# Side-chain swaps in a nanobody against a bacterial toxin

The target is a toxin from Pseudomonadota: MPASKRLRISGPARTDLAAIGKYTEREWGADQKRKYLDCIRQCLKSLAQNPALGMHRDDIDQGLKSHPVERHMIFYRESVNEIVIVRILHQSMDVEVNGARS

The starting binder is a 125-residue nanobody: QVQLVESGGGSVQAGGSLRLSCAASGTVSSIKELGWFRQAPGKEREGVAALGTEYGTTYYADSVKGRFTVSLDNAKNTVYLQMNSLKPEDTALYYCAALERVTLRLFDPDAYKYWGQGTQVTVSA

Predicted structure:
């Protein structure tokens, strides 16, 4: 029996998802929006079932993990009872590492 | 290389509105994240709103959602914070902040590199 953790989506991540949906619908229409968001949601579900799938990203923030989905990257944290989706960003975005990067 | 100057603060009765401005100068084309923060006496600085410059995406702390709106005027290099339905708990020194990279820590003051001097907002009952 696989152990699933509770999936929690942060406010910023919910905003990211909405923006992805609006952009996808504008560029490629409603059918592509539905397919793309379904793909992301399935990936989130898979991460709740197996949080170890992600790559460790302590270079960005301690305890952070990331996992790709299509052209986006899911950033999340794992705790004892849950995973929290922190952000869902396009892979082209240049994310600050170690906070003090100059 | 980036300078930020806030303005628009003042005193207002509860239920009122204010619009804060943050004028950016210097290498402004390099800015990827803009944020509004506030600090009440005796409290830690907290994030209020943020804007990603690449796609114009806006983010809000739960305490201000539906009341505050952040926007950017690229022609003037100025970010605004429209604050409606103000409450006494919104009383604070408000700061504009900027970063040359995307951050996952949108509301964490430690993630931001450039800071303004702040503008005071006081909301009376």
């Amino acid at each position: 029996m696989p152990a699933s953790k509770r999936l929690r989506i942060s406010g910023p991540a919910r905003t990211d998802l909405a923006a992805i949906g609006k952009y996808t619908e504008r560029e490629w229409g409603a059918d592509q929006k539905r397919k793309y968001l379904d793909c992301i949601r399935q990936c989130l579900k898979s991460l709740a079932q197996n949080p170890a799938l992600g790559m460790h990203r302590d270079d960005i923030d301690q305890g952070l993990k990331s996992h790709p989905v299509e052209r986006h990257m899911i950033f999340y944290r794992e705790s004892v009872n849950e995973i929290v989706i922190v952000r869902i960003l396009h892979q082209s975005m240049d994310v600050e590492v170690n906070g003090a990067r100059s | 290389q980036v300078q930020l100057v806030e303005s628009g603060g003042g005193s207002v009765q509860a239920g009122g509105s204010l619009r804060l401005s943050c004028a950016a100068s210097g290498t402004v084309s390099s800015i990827k994240e803009l944020g509004w923060f506030r600090q009440a006496p005796g409290k830690e600085r907290e994030g209020v709103a943020a804007l990603g410059t690449e796609y114009g995406t806006t983010y809000y702390a739960d305490s201000v959602k539906g009341r505050f709106t952040v926007s950017l005027d690229n022609a003037k290099n100025t970010v605004y914070l429209q604050m409606n339905s103000l409450k006494p708990e919104d009383t604070a020194l408000y700061y504009c902040a900027a970063l040359e990279r995307v951050t996952l820590r949108l509301f964490d003051p430690d993630a931001y590199k450039y800071w303004g001097q702040g503008t005071q907002v006081t909301v009376s009952a």

The site combines a target helix (Pro12, Thr15, Asp16, Ala19), strand residues including Phe75, Arg87 and Leu89, and loops around Ile60 and from Ser92 to Glu96. The nanobody's CDR2 meets the helix and Met93, while CDR3 runs along Asp94 to Glu96 and reaches a hydrophobic patch at Ile60, Leu64 and Phe75.

Numbering is sequential along each chain and follows no antibody scheme. All structures and effects on binding are computed, and none has been tested experimentally. Each variant is built on the current lead, initially the starting design, and compared with it.

## R101N

With R101N in CDR3, the predicted association with the toxin deteriorates. Binder Arg101 forms salt bridges with target Asp94 and Glu96. Asparagine hydrogen-bonds to Asp94 and still rests against Glu96, but here that probably does not repay the lost charge pairing.

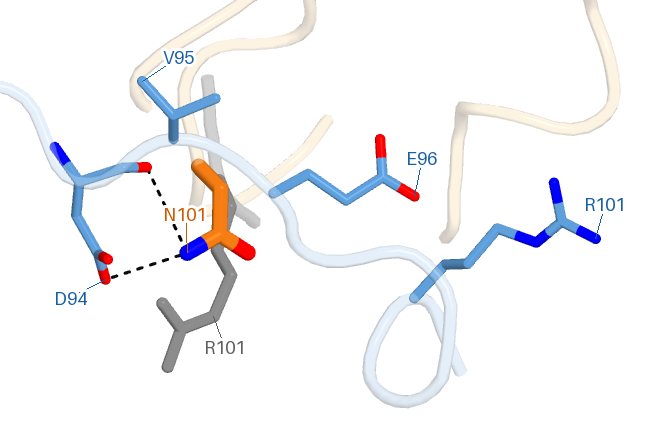
R101N beside target Asp94, Val95 and Glu96, with the old side chain gray, the new one orange and target residues blue. In every panel, a dashed line is a polar contact in that particular model; the discussion ignores those that don't recur across predictions.

## L99I

The binder bearing L99I in CDR3 is predicted to underperform the current lead. Either side chain touches target Glu96, but with isoleucine, binder Arg101 loses its salt bridge to that residue. Branching next to the backbone may shift the loop.

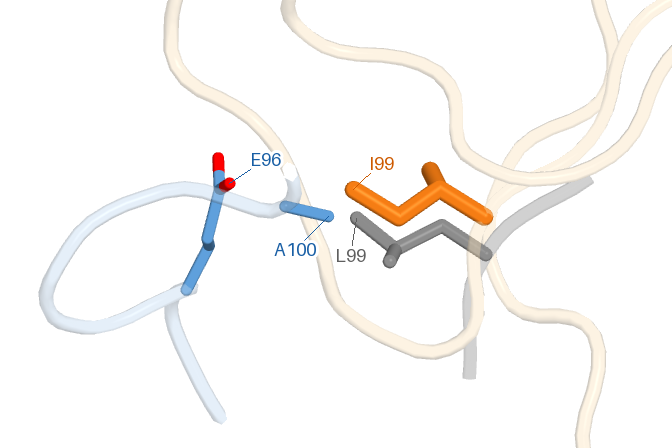
L99I near target Glu96 and Ala100.

## T57M/R101Q/L106V/K113N

Predicted binding after T57M/R101Q/L106V/K113N is sharply reduced, and the nanobody cannot be placed reliably. The swaps remove the charge facing target Asp94 and Glu96 and shorten binder Leu106, which lies against target Pro12 and Arg87. Binder Thr57 and Lys113 have little or no contact to lose, but no single swap can be blamed.

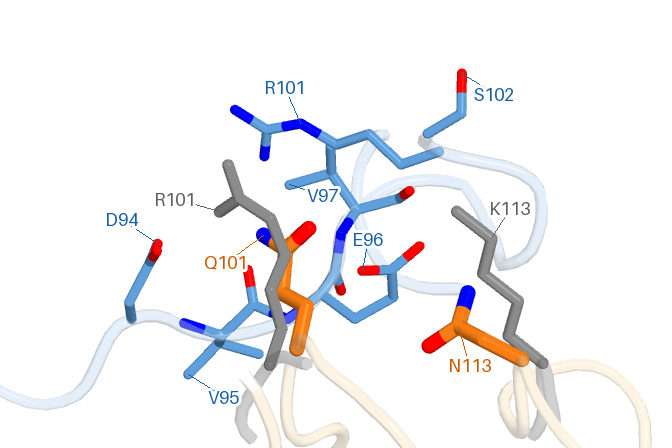
R101Q and K113N laid onto the lead's pose, near target Asp94 to Val97.

## V102A

Against the current lead, the V102A variant loses on predicted affinity. This CDR3 position keeps its backbone hydrogen bonds to target Asp94 and Glu96, but alanine gives up valine's packing against Met93 and Val95. The salt bridge to Glu96 also passes from binder Arg101 to Arg105. The backbone pairing seems to benefit from a nonpolar side chain large enough to support it.

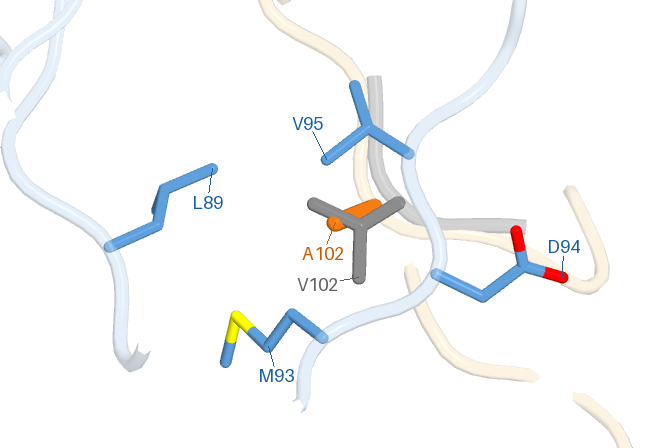
V102A with target Leu89, Met93, Asp94 and Val95.

## L99T

The model says L99T greatly weakens the interface, leaving no trustworthy bound arrangement. Binder Leu99 leans only on target Glu96, which hardly explains so large an effect. Threonine and isoleucine both branch at the beta carbon, so CDR3 may tolerate that shape poorly here.

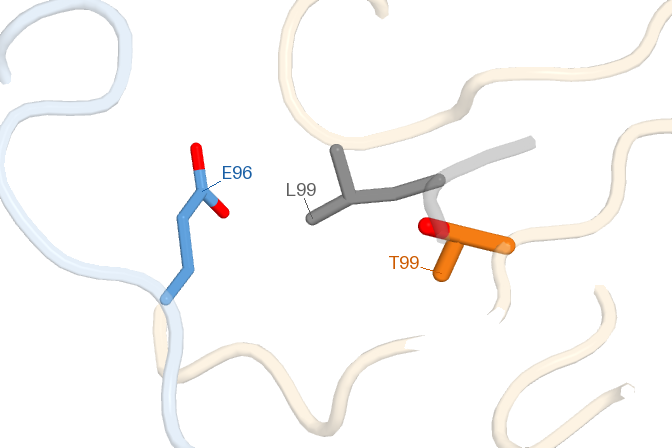
L99T beside target Glu96.

## Y59D/T103Q/L104W/A111L

With Y59D/T103Q/L104W/A111L, the modelled association deteriorates severely, and no dependable complex emerges. In the lead, CDR2's Tyr59 hydrogen-bonds to target Asp16 and Arg87, and CDR3's Leu104 occupies the hydrophobic patch. Aspartate could repel Asp16 and tryptophan could overfill the patch, although neither effect is separable from the other swaps.

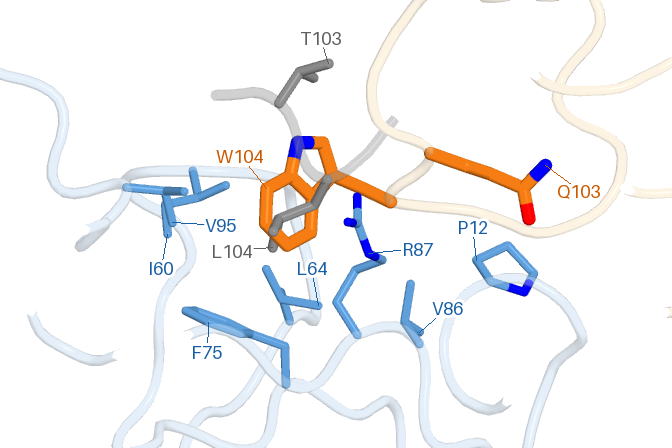
L104W and T103Q among target Ile60, Leu64, Phe75 and Arg87.

## D110S

The binder bearing D110S outperforms the current lead in the prediction and takes its place. Neither residue at this CDR3 position holds a steady contact with the toxin, so the contacts do not explain the gain. A change in loop conformation or overall charge is possible.

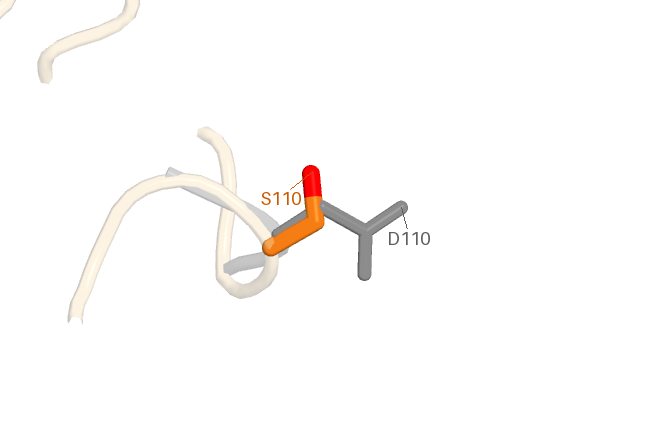
D110S, with no target residue close enough to be drawn.

## Y59S

Computed binding after Y59S falls steeply, and the binder's position becomes uncertain. Binder Tyr59 lies against target Pro12, Thr15 and Arg87 while hydrogen-bonding to Asp16 and Arg87. Serine keeps a hydroxyl but has neither the ring nor the reach. As the only swap, it suggests that this tyrosine is an anchor.

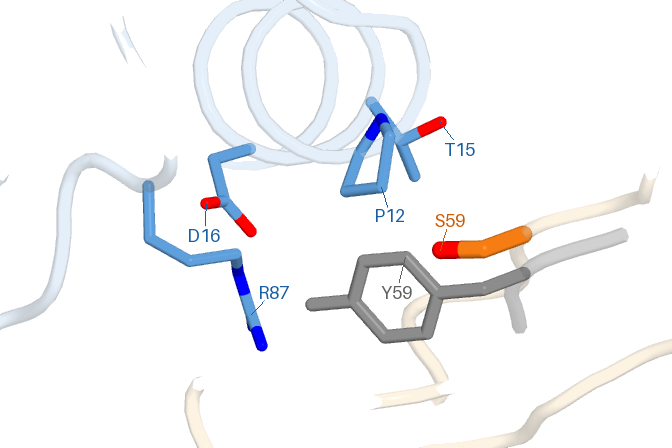
Y59S facing target Pro12, Thr15, Asp16 and Arg87.

## R101N on the Ser110 background

Against the current lead, which now carries Ser110, the R101N variant loses heavily on predicted affinity. The salt bridges to target Asp94 and Glu96 disappear, and this time asparagine only rests on Glu96, with no hydrogen bond to compensate. Binder Val102 also trades target Val95 for Leu89.

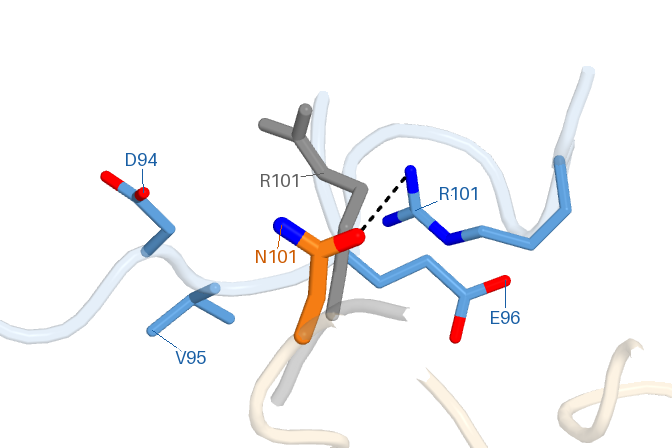
R101N alongside target Asp94, Val95 and Glu96.

## G52L/E100G/R101N/L104T

The model says G52L/E100G/R101N/L104T strengthens the interface, and all four swaps are carried forward. Binder Leu52, in CDR2, grazes target Arg87 and Met93, and Gly100 comes just within reach of target Asp94. Binder Thr104 keeps the hydrophobic patch but lets go of target Arg87 and Val95. Elsewhere, binder Tyr55 gains a hydrogen bond to target Ser92, and binder Arg105 meets target Asp61.

Asn101 again forfeits the salt bridges, so its companions apparently offset or alter a swap that is unfavorable alone. Removing binder Glu100 near an acidic loop may ease repulsion, but no variant isolates that.

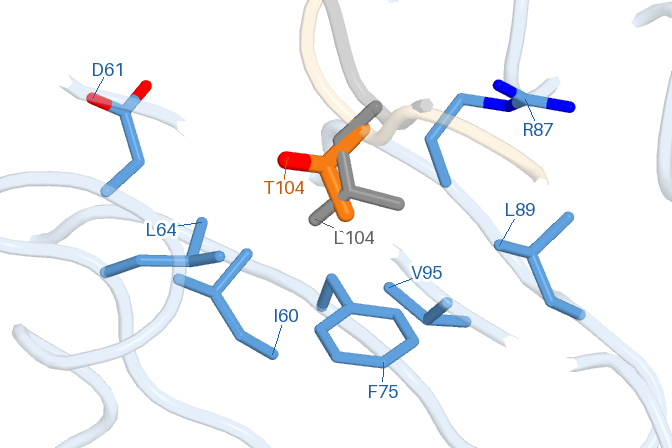
L104T amid target Ile60, Leu64, Phe75, Arg87 and Val95.

## T57F/Y59R/T103A/S110E

With T57F/Y59R/T103A/S110E, the predicted association is far poorer and has no well-defined geometry. Arginine replaces binder Tyr59 beside positively charged target Arg87, and phenylalanine adds bulk where Thr57 only brushes the target helix. Losing the tyrosine could suffice, judging by Y59S, though an acid also returns to binder position 110.

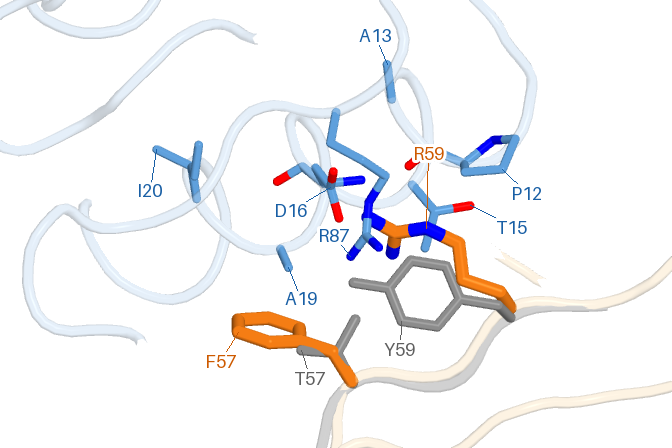
Y59R and T57F laid onto the lead's pose, by target Thr15, Asp16, Ala19 and Arg87.

## L52I/V102K/T103E/S110T

The binder bearing L52I/V102K/T103E/S110T is predicted to fall far below the current lead, with no convincing placement. In the lead, Val102 touches target Leu89, and Thr103's backbone hydrogen-bonds to target Arg87. Long charged side chains may disrupt this closely fitted stretch, though the milder swaps could contribute.

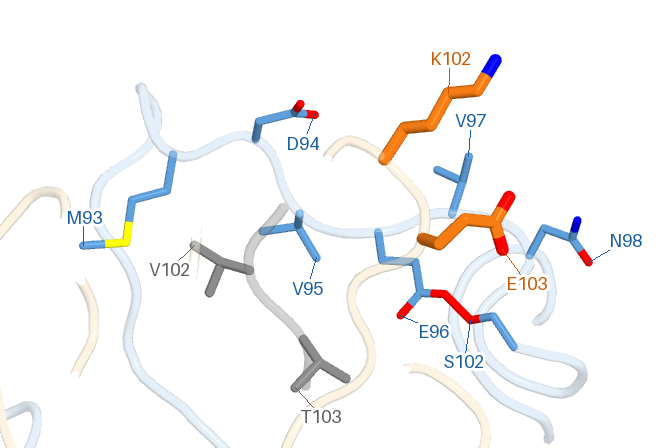
V102K and T103E laid onto the lead's pose, along target Met93 to Asn98.

## Y55G/N101K/T104L/A111S

Expected binding after Y55G/N101K/T104L/A111S is about unchanged, so the lead stays. Gly55 gives up the tyrosine's contacts with target Ser92 and Met93, and Ser111 loses a glancing contact with target Glu96. Meanwhile Lys101 lies along target Asp94 to Glu96, and Leu104 regains target Arg87 and Val95 while leaving Leu64. Gains and losses may cancel.

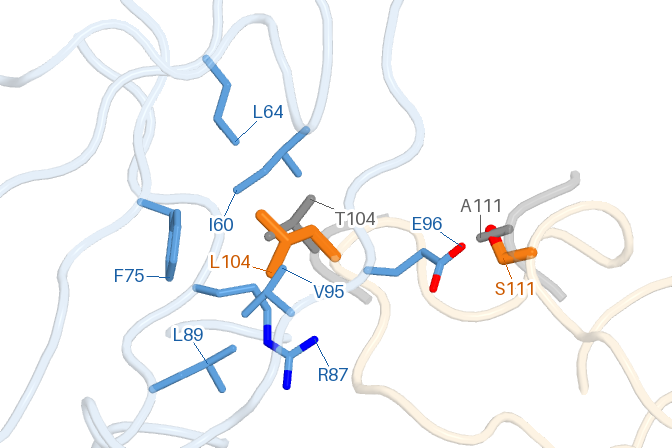
T104L and A111S with target Ile60, Phe75, Arg87, Val95 and Glu96.

## Y55W/S110G

Against the current lead, the Y55W/S110G variant wins on predicted affinity and becomes the new lead. In CDR2, Trp55 drops the hydrogen bond to target Ser92 but covers His90 as well as Met93, and binder Val102 regains Met93. The broader ring plausibly buries more surface. Gly110 has no lasting target contact, but it may matter through loop shape, so the credit remains unassigned.

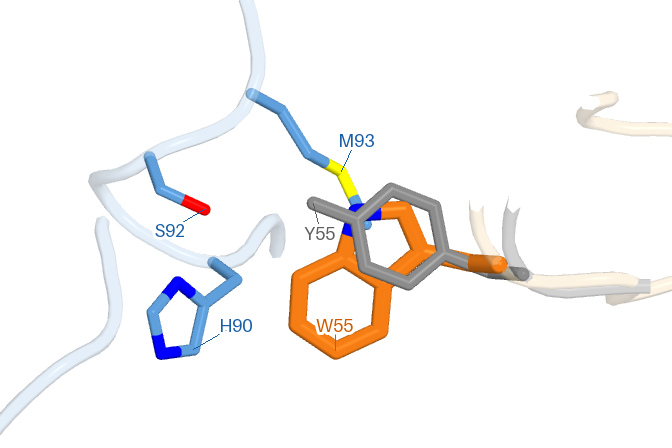
Y55W next to target His90, Ser92 and Met93.

## L52F/R105K

The model says L52F/R105K weakens the interface considerably. Phe52 meets target Met93 as the lead's leucine does, Lys105 adds a salt bridge to target Asp61, and binder Asn101 moves its hydrogen bond from target Asp94 to Glu96. These contacts do not account for the loss. The ring may crowd its neighbors, or arginine's shape may matter.

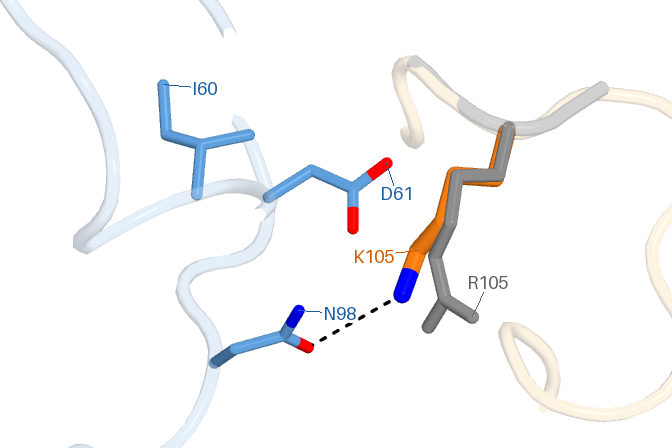
R105K near target Ile60, Asp61 and Asn98.

## L52Y

With L52Y, the computed association deteriorates. Tyrosine still touches target Met93, but binder Trp55 slips off target His90, and binder Tyr59 loses its packing against target Asp16. Together with the previous variant, this suggests that an aromatic ring fits poorly at position 52.

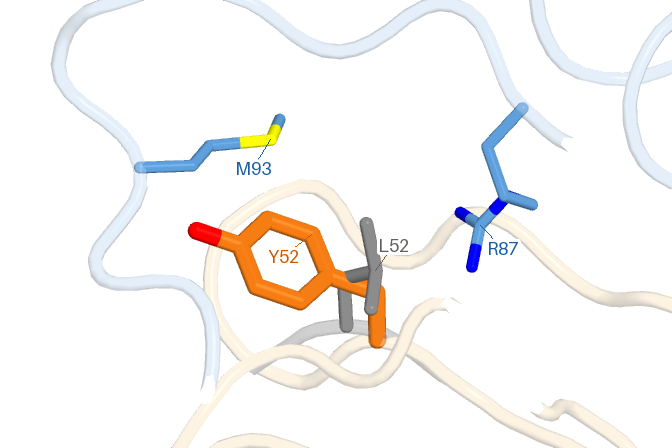
L52Y beside target Arg87 and Met93.

## L52P/N101L/T104R/A111K

The binder bearing L52P/N101L/T104R/A111K is predicted to do much worse than the current lead, and its binding mode is unresolved. Arg104 would bring charge to the target's hydrophobic patch, leucine's side chain cannot replace Asn101's hydrogen bond to target Asp94, and proline may distort CDR2. Any of these could contribute.

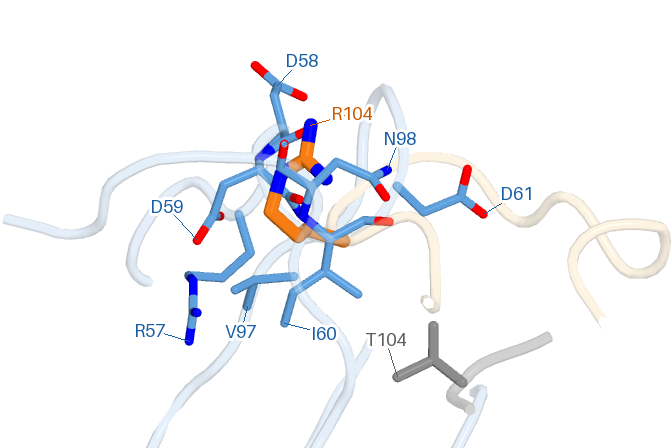
T104R laid onto the lead's pose, near target Arg57 to Asp61.

## W55D/L106D

Predicted binding after W55D/L106D is greatly reduced, with no reliable complex to inspect. In the lead, Trp55 covers target His90 and Met93, and Leu106 sits against target Pro12. Small charged aspartates are costly to bury and probably suit these surfaces poorly, though their effects cannot be separated.

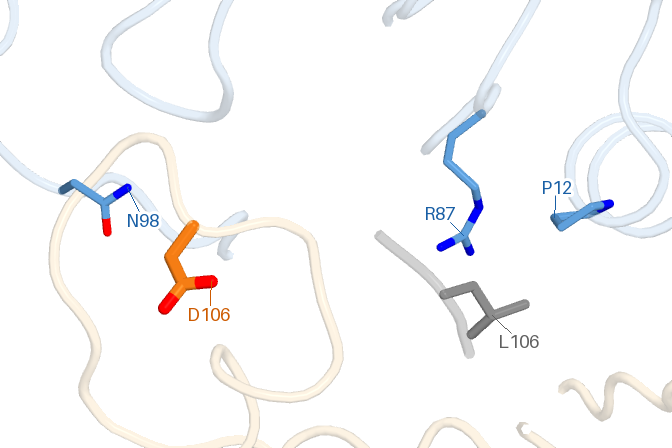
L106D laid onto the lead's pose, with target Pro12, Arg87 and Asn98.

## The final design and what the target favors

The best design overall is the lead established by Y55W/S110G: QVQLVESGGGSVQAGGSLRLSCAASGTVSSIKELGWFRQAPGKEREGVAALLTEWGTTYYADSVKGRFTVSLDNAKNTVYLQMNSLKPEDTALYYCAALGNVTTRLFDPGAYKYWGQGTQVTVSA

It differs from the start by G52L/Y55W/E100G/R101N/L104T/D110G and is predicted to bind far better, with a confidently modelled interface.

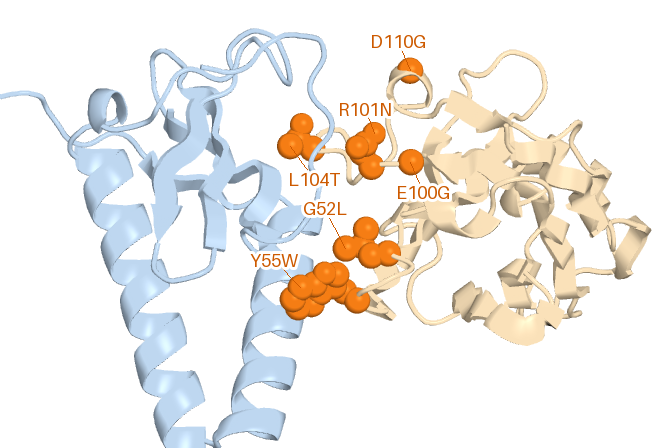
The final complex, with the target pale blue, the binder pale orange and side chains that differ from the start as orange spheres.

The predictions favor keeping binder Tyr59 against target Thr15, Asp16 and Arg87, and Val102 paired by its backbone with target Asp94 and Glu96, with leucine retained at 99. Around target Met93 they favor an aliphatic Leu52 and a large aromatic at 55. The hydrophobic patch accepts threonine or leucine at binder position 104, and the best design keeps Arg105 by target Asp61 and Leu106 on target Pro12. At binder position 101, arginine is preferred in direct comparisons, and asparagine succeeds only alongside other swaps. A small neutral residue appears to suit position 110.

The predictions argue against shrinking binder Tyr59 or Val102, beta-branching at 99 and aromatic rings at 52. Less certainly, because those swaps come in groups, they also disfavor charges at 55, 102, 104 and 106, where the toxin presents largely nonpolar surface.